Fitting a nanobody to an ASCH domain

A protein surface that mixes greasy, charged and backbone groups poses a chemical problem: a binder must cover the nonpolar patches while finding partners for the polar atoms it takes out of water. The site on this target, an ASCH domain-containing protein from a Candidatus Acetothermia bacterium, was such a mixture. All structures and binding outcomes here were computed, and none was measured.

Target sequence: MYLPMFAESIRRIQRGEKTTTLRSLKYTYAIGEKLTLEGTDLLIEITDRKQITVPDDLTPKIARGEGYESVQEMVEALKARYRGNYVMPQWLYTFTLIKSKTSVTKTAV

Starting nanobody: QVQLQESGGGLVQAGGSLRLSCAVSGITLSILNMYWYRQAPGKQRELVAIITRGGNINYADSAKGRFTISRDNTKNTVYLQMDNLKPEDTAVYYCNARDTSGSYWGQGTQVTVSS

Predicted starting complex, target first:
């Protein structure tokens, strides 16, 4: 199964900066499910899922897990994505990169 | 210029059906992940259905078994077939398209389900 992901988010995952993804459907991904990042041969495994309320539950830890430097940066990105709205419910999926072999990203073209 | 145009909304009695269309121009549908959202007055916007460019389909719990998302790449159009409609389905329905770098939104189409 393929997981849609923006290109910058894929780069953040490869750098270890992004370990979660925020999605709008509860049952889209099961815990323990292995997913290929769409457009790549990278494999992740879902390890946790929890519902959060946006923006109220956002913390610096959540923002960092999503690959943002701050809660404010995350809020601005979410508002841009949804035309100034928030979408609810939201599900925070935690994952690990299974294909973590150190193929140096210098070969990415 | 990428544009999404929703159509097919309207007034329908509970138990009835509507088919929404999202016509995409300025970009080939086959490379897009497509989404239907809805927003009722005074409520937050919610995701209803997803169809990925790879053909994977997912629904919100509120839509499962009643709504069907589909795409026709030759018409560059995505559909939402809504059956057994309920008053709580009343909302503005929005089409959303995403490629690898960004997203595009339609203006929305009103669906009103009377009891």
């Amino acid at each position: 199964m393929y997981l849609p992901m923006f290109a910058e988010s894929i780069r953040r995952i490869q750098r270890g900066e992004k370990t979660t993804t925020l999605r709008s459907l509860k049952y889209t991904y099961a815990i323990g499910e292995k997913l290929t990042l769409e457009g790549t041969d990278l494999l992740i495994e879902i390890t946790d899922r929890k519902q959060i309320t946006v923006p109220d539950d956002l913390t610096p830890k959540i923002a960092r897990g999503e690959g943002y430097e701050s809660v404010q940066e995350m809020v601005e990105a979410l508002k841009a994505r949804y035309r100034g709205n928030y979408v609810m419910p939201q599900w925070l999926y935690t994952f690990t990169l299974i294909k973590s072999k150190t193929s140096v990203t210098k070969t990415a073209v | 210029q990428v544009q999404l145009q929703e159509s097919g909304g309207g007034l329908v009695q509970a138990g009835g059906s509507l088919r929404l269309s999202c016509a995409v121009s300025g970009i080939t549908l086959s490379i897009l992940n497509m989404y239907w959202y809805r927003q009722a007055p005074g409520k937050q916007r919610e995701l209803v259905a997803i169809i990925t460019r790879g053909g994977n389909i997912n629904y919100a719990d509120s839509a499962k078994g009643r709504f069907t998302i589909s795409r026709d790449n030759t018409k560059n159009t995505v559909y939402l077939q809504m059956d057994n409609l309920k008053p709580e389905d009343t909302a503005v329905y929005y089409c959303n398209a995403r490629d690898t770098s960004g997203s595009y939104w339609g203006q929305g189409t009103q669906v009103t389900v009377s009891s």

Residues are numbered sequentially along each chain, without an antibody numbering scheme. At the start, the binder's framework lay against the target's S24, L25, R81 to R83, V87 and M88. Its CDR1 and CDR2 loops reached the target's E38, and CDR3 met the backbone of A7. Each trial made several replacements in the parent, the best design up to that point.

Trial 1 combined Y35W, R53F and R98Q. The binder's Y35 had no steady contact, R53 formed a salt bridge with the target's E38, and R98 grazed the target's F6, R81 and Y82. Predicted binding was greatly reduced, and no reliable pose emerged. Phenylalanine cannot pair with a carboxylate as arginine does, so losing the salt bridge may have contributed, though the other replacements could matter as much.

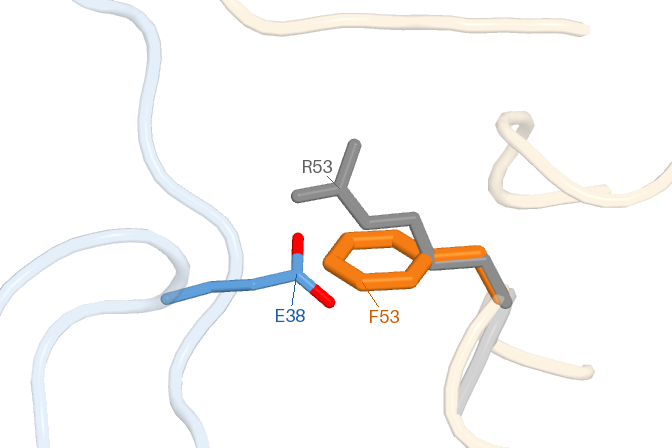
R53F near the target's E38, laid onto the parent's pose, with the old side chain gray, the new one orange and target residues blue. Dashes in these pictures mark polar contacts in a single prediction; the description keeps to bonds found in a majority of the models.

Trial 2 made G102W and S103D in CDR3, where G102 brushed the target's F6 and S103 its R81. The calculation strongly disfavored the pair. An aspartate near an arginine looks attractive on paper, but the variant had no trustworthy pose in which to see such a pairing, and the cause remained open.

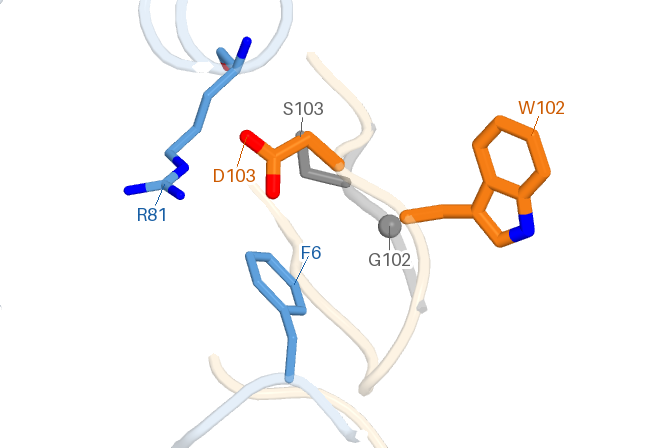
G102W and S103D on the parent's pose, with the target's F6 and R81.

In trial 3, N58P and Y59S in CDR2 accompanied G102N. Both CDR2 residues lightly touched the target's L25, N58 also reached T28, and G102 lay at the edge of F6. The variant was expected to be a weaker binder. Its placement was uncertain, but proline restricts the backbone and serine removes an aromatic ring, so the nanobody's own structure may have been disturbed.

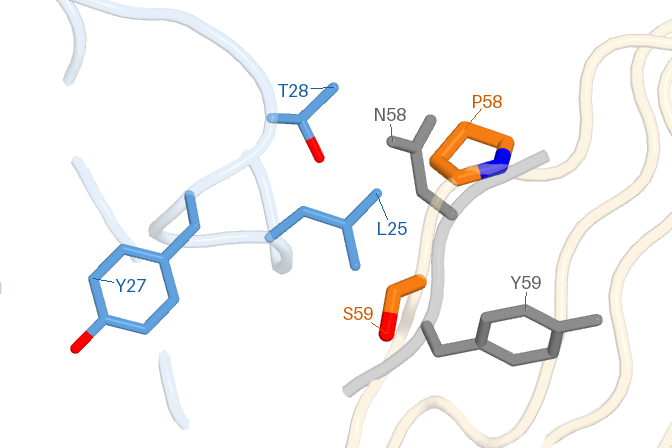
N58P and Y59S with the target's L25, Y27 and T28.

Trial 4 revisited those positions, with their faint contacts to the target's L25, T28 and F6, using N58S, Y59N and G102Y. These were expected to hurt considerably, and again no pose was dependable. Proline was therefore not needed for a loss. Both trials removed the binder's N58 and Y59, which may matter more than their contacts suggest.

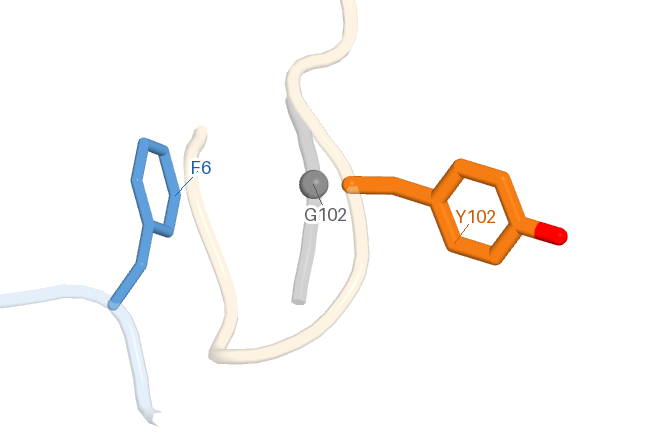
G102Y beside the target's F6, laid onto the parent's pose.

Trial 5 introduced N56R, R98M and T100G. The binder's N56 skimmed the target's M1 and Y2, R98 lay loosely by F6, R81 and Y82, and T100 made a backbone-to-backbone hydrogen bond with A7. Predicted binding fell sharply, with no clear pose. Glycine can still make that bond, but its flexibility may have loosened the loop that presented it.

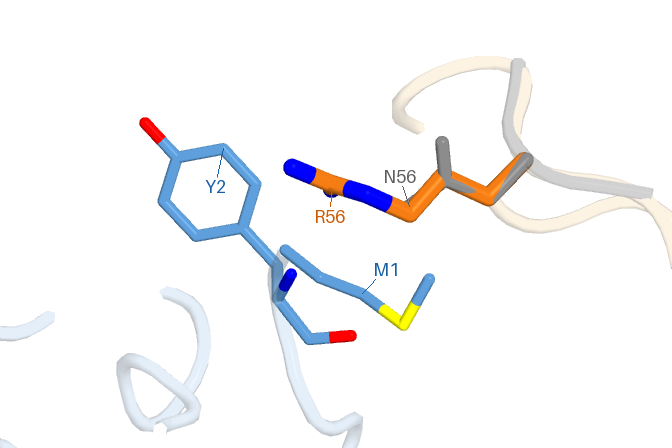
N56R on the parent's pose, with the target's M1 and Y2.

Trial 6 paired T100N with G102K, changing the residue bonded to the target's A7 and the one brushing its F6. Predicted binding was improved, and this design became the parent. N100 kept the backbone bond and K102 still made only glancing contact, so the contacts did not explain the gain. Position 102 evidently had room for a long side chain, which argued against size alone as the trouble in earlier trials.

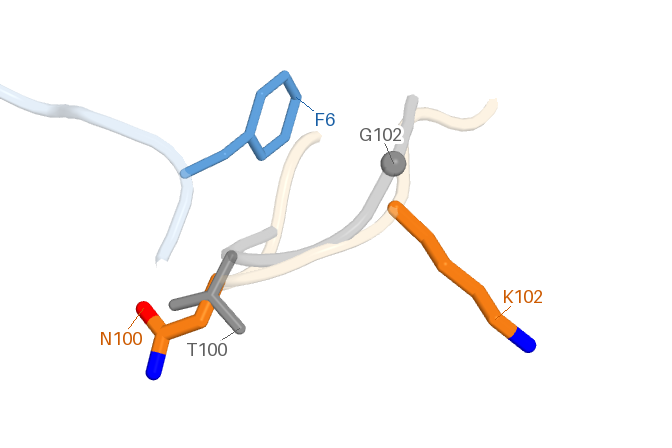
T100N and G102K with the target's F6.

Trial 7 brought N33H in CDR1 together with T52I and G54F in CDR2. N33 hydrogen-bonded to the target's E38, T52 grazed P4 and E38, and G54 just reached E38. The calculation favored the set, and all three were carried forward. H33 kept the hydrogen bond while packing against P4 and E38, I52 settled on P4, and F54 covered Y2 and E38, although the binder's R53 stopped packing against E38. The likely benefit was more buried nonpolar surface with a polar partner still supplied to the carboxylate, but no single replacement could be credited.

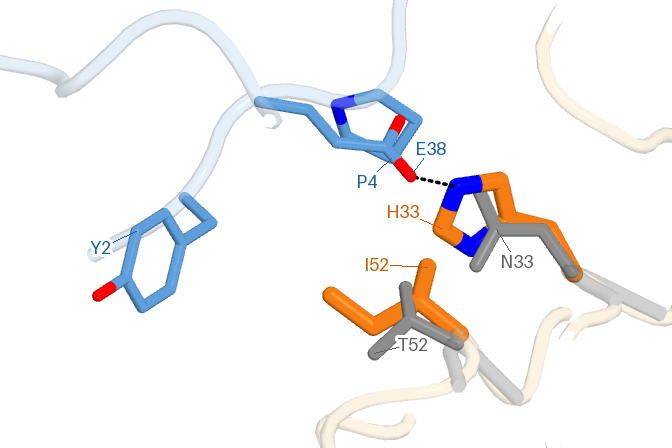
N33H and T52I with the target's Y2, P4 and E38.

Trial 8 tested I52F and N56R. In the new parent, I52 rested on the target's P4 and N56 hardly reached M1. The result was expected to be a much weaker binder. F52 stayed on P4, while R56 packed against the target's M1 and Y29, hydrogen-bonded to the T28 backbone and formed a salt bridge with E33. Elsewhere, however, the binder's Y37 and R45 left the target's V87, and R45 lost its backbone bond to M88. New contacts from the binder's Q44 to V87 and R45 to N85 suggested that the nanobody had shifted, perhaps gaining loop contacts at the expense of its framework grip.

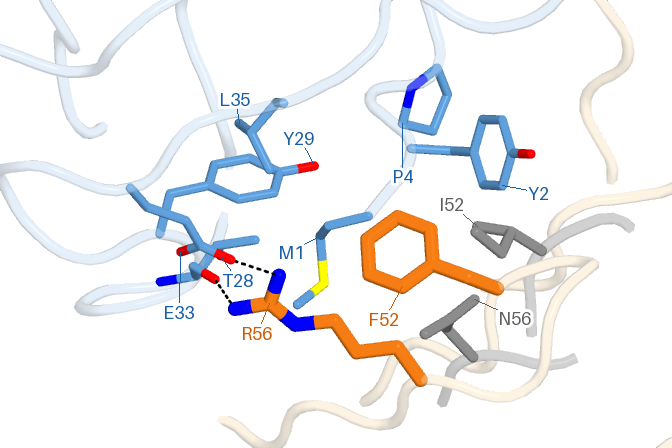
N56R and I52F with the target's M1, Y2, P4, T28, Y29 and E33.

Trial 9 combined the reversion H33N with R98M. H33 lay against the target's P4 and E38 and hydrogen-bonded to the latter; R98 now packed on the target's F6, close to the like charge of R81. Predicted binding was greatly reduced. N33 retained the hydrogen bond and the P4 contact but lost the packing on E38, and M98 remained on F6. Any relief of charge repulsion was apparently outweighed by losing the histidine ring, the arginine or both.

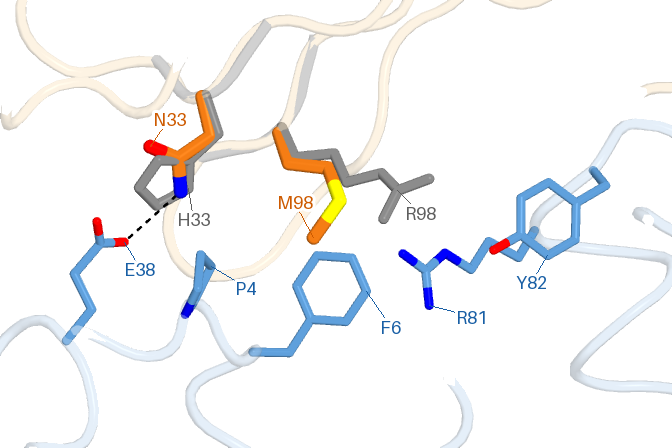
H33N and R98M with the target's P4, F6, E38, R81 and Y82.

In trial 10, H33D and F54M replaced the two rings against the target's E38, which also covered P4 and Y2 respectively. The calculation strongly disfavored this variant and could not place it reliably. Aspartate would put a negative charge beside E38, a plausible source of repulsion, and methionine lacks the flat face that phenylalanine offered.

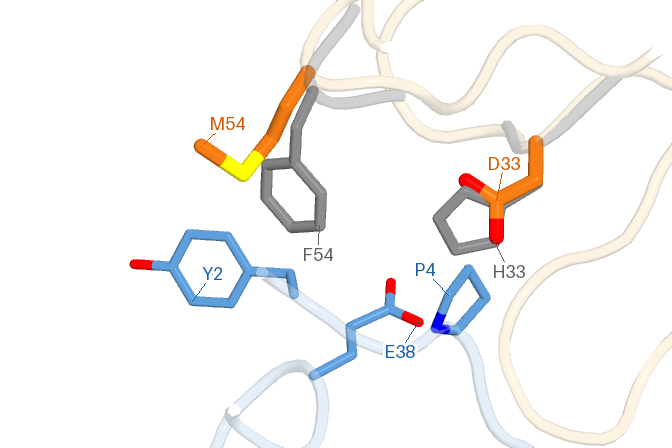
H33D and F54M on the parent's pose, with the target's Y2, P4 and E38.

Trial 11 made I52K, N58Y and S101T. The binder's I52 sat on the target's P4, while N58 skimmed L25 and T28, and S101 skimmed F6. A large drop in predicted binding followed, with no settled pose. A charged lysine may be a poor cover for the nonpolar proline ring, although its effect was not isolated.

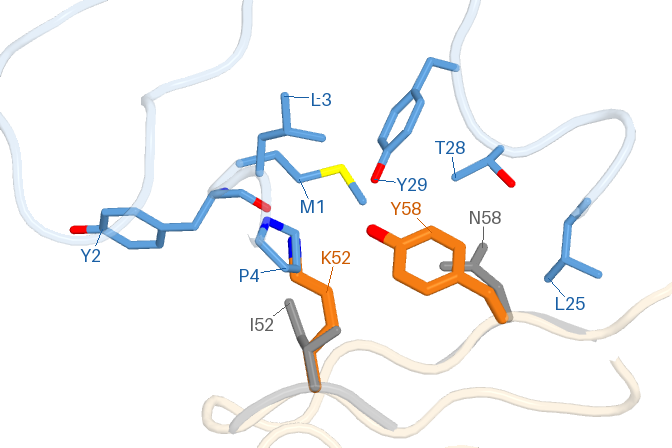
N58Y and I52K on the parent's pose, with target residues including P4, L25 and T28.

Trial 12 tried Y35F, R98F and N100R. Y35 grazed the target's P4, R98 packed on F6 near R81, and N100 held the backbone bond to A7. The set was expected to hurt badly. Without a credible pose, there was no evidence that F98 stacked on the target's F6, and the loss could not be assigned.

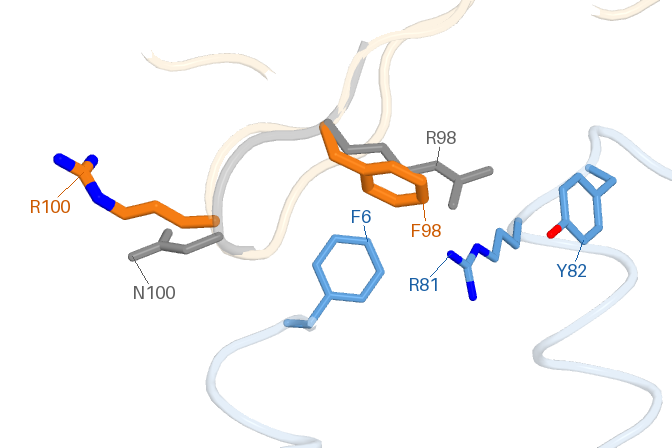
R98F and N100R on the parent's pose, with the target's F6, R81 and Y82.

Trial 13 used I52V, F54L and N56K, at residues that covered the target's P4, covered Y2 and E38, and brushed M1, respectively. This was expected to be a far weaker binder, and its pose was unresolved. Valine and leucine remain nonpolar but are smaller, so shape may matter here as well as greasiness. A positive charge at binder position 56 had also accompanied earlier losses.

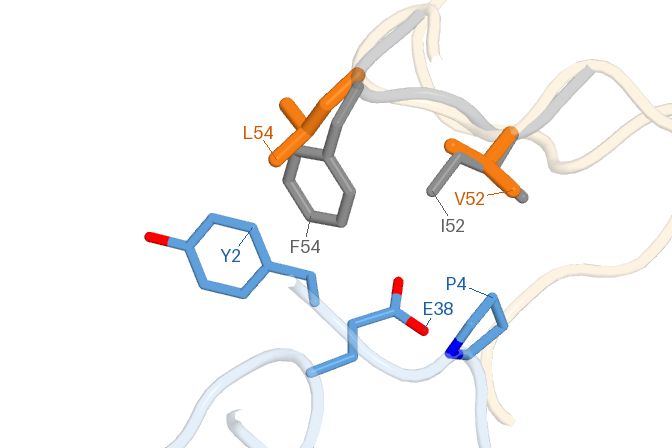
F54L and I52V on the parent's pose, with the target's Y2, P4 and E38.

Trial 14 combined F54H, N100L and S101K. F54 lay on the target's Y2 and E38, N100 bonded to the A7 backbone, and S101 lightly touched F6. The calculation disfavored it by a wide margin. Yet H54 kept the packing and added a hydrogen bond to E38, the binder's R53 packed on E38 again, and L100 and K101 preserved their predecessors' contacts. The contacts did not account for the loss.

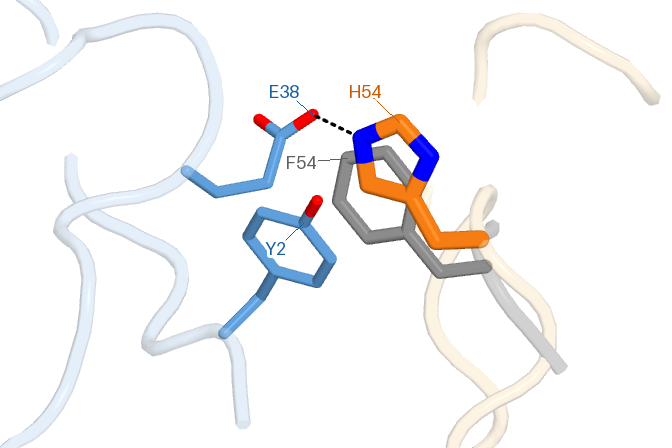
F54H with the target's Y2 and E38.

Trial 15 introduced I52M, R98K and N100G, altering the residues on the target's P4, F6 and A7 respectively. Predicted binding was much reduced, and no pose could be trusted. Lysine preserved the charge at 98 without arginine's flat guanidinium group, and glycine may again have loosened CDR3, but these possibilities could not be separated.

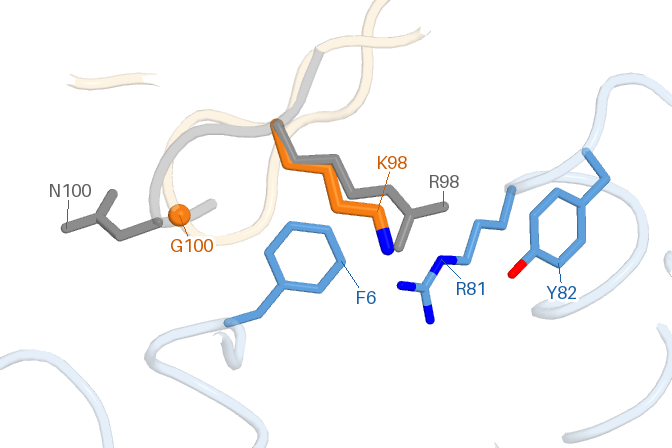
R98K and N100G on the parent's pose, with the target's F6, R81 and Y82.

Trial 16 made I50V, N100Q and S103G. The binder's I50 packed against the target's L25, N100 bonded to the A7 backbone, and S103 grazed F6 and R81. Predicted binding was improved, and the replacements were kept. V50 now only brushed L25, and G103 only F6. Q100 retained the A7 bond, added hydrogen bonds to the backbone of the target's M5 and E38, and packed against E38. Glutamine's extra methylene plausibly brought its amide within reach of those groups, though it was never tested alone.

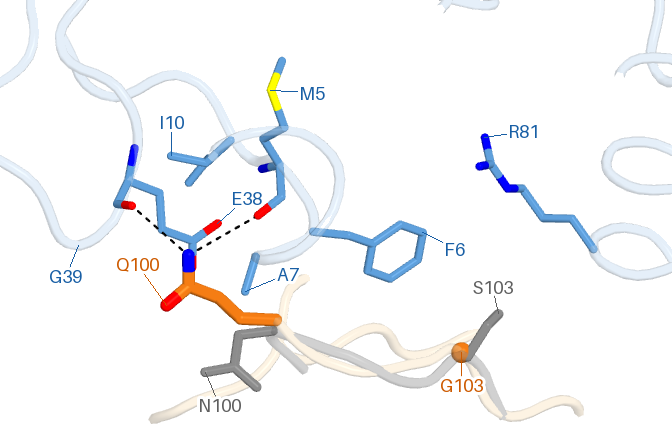
N100Q and S103G with the target's M5, F6, A7, E38 and R81.

That design was the best overall. It carried N33H, I50V, T52I, G54F, T100Q, G102K and S103G, had a confidently modelled interface, and was expected to be a much stronger binder than the start.

Final nanobody: QVQLQESGGGLVQAGGSLRLSCAVSGITLSILHMYWYRQAPGKQRELVAVIIRFGNINYADSAKGRFTISRDNTKNTVYLQMDNLKPEDTAVYYCNARDQSKGYWGQGTQVTVSS

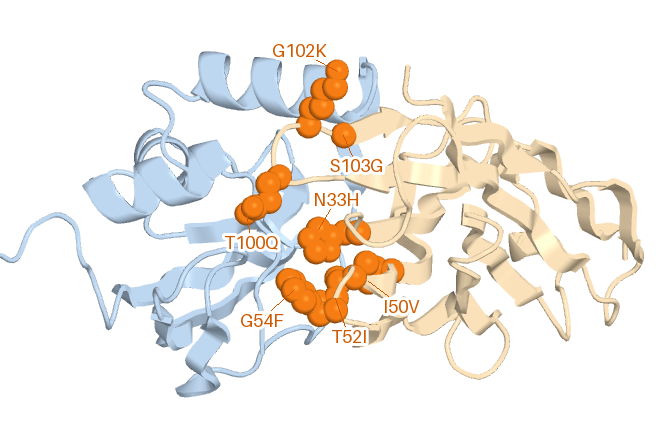
The final complex, with the target pale blue, the binder pale orange and side chains that differ from the start as orange spheres.

The predictions favored keeping the binder's framework contacts: Y37 on the target's Y82 and V87, Q39 bonded to N85, Q44 on M88, R45 paired with the backbone of Y86 and M88, L47 on S24 and L25, and W105 against R81 to R83. Around the target's Y2, P4 and E38, they favored a hydrogen-bonding ring at binder position 33, isoleucine at 52 and phenylalanine at 54. In CDR3, they favored arginine at 98 against the target's F6 and a neutral amide at 100 long enough to reach the target's backbone.

The calculation disfavored variants that placed an acid beside the target's E38, added positive charge at binder position 56, put glycine at 100, or replaced the binder's Y35, N58, Y59 or R98. Because replacements always came in groups, these are cautions about combinations. New salt bridges and hydrogen bonds were not enough by themselves, and the favored designs preserved the framework's hold on the target.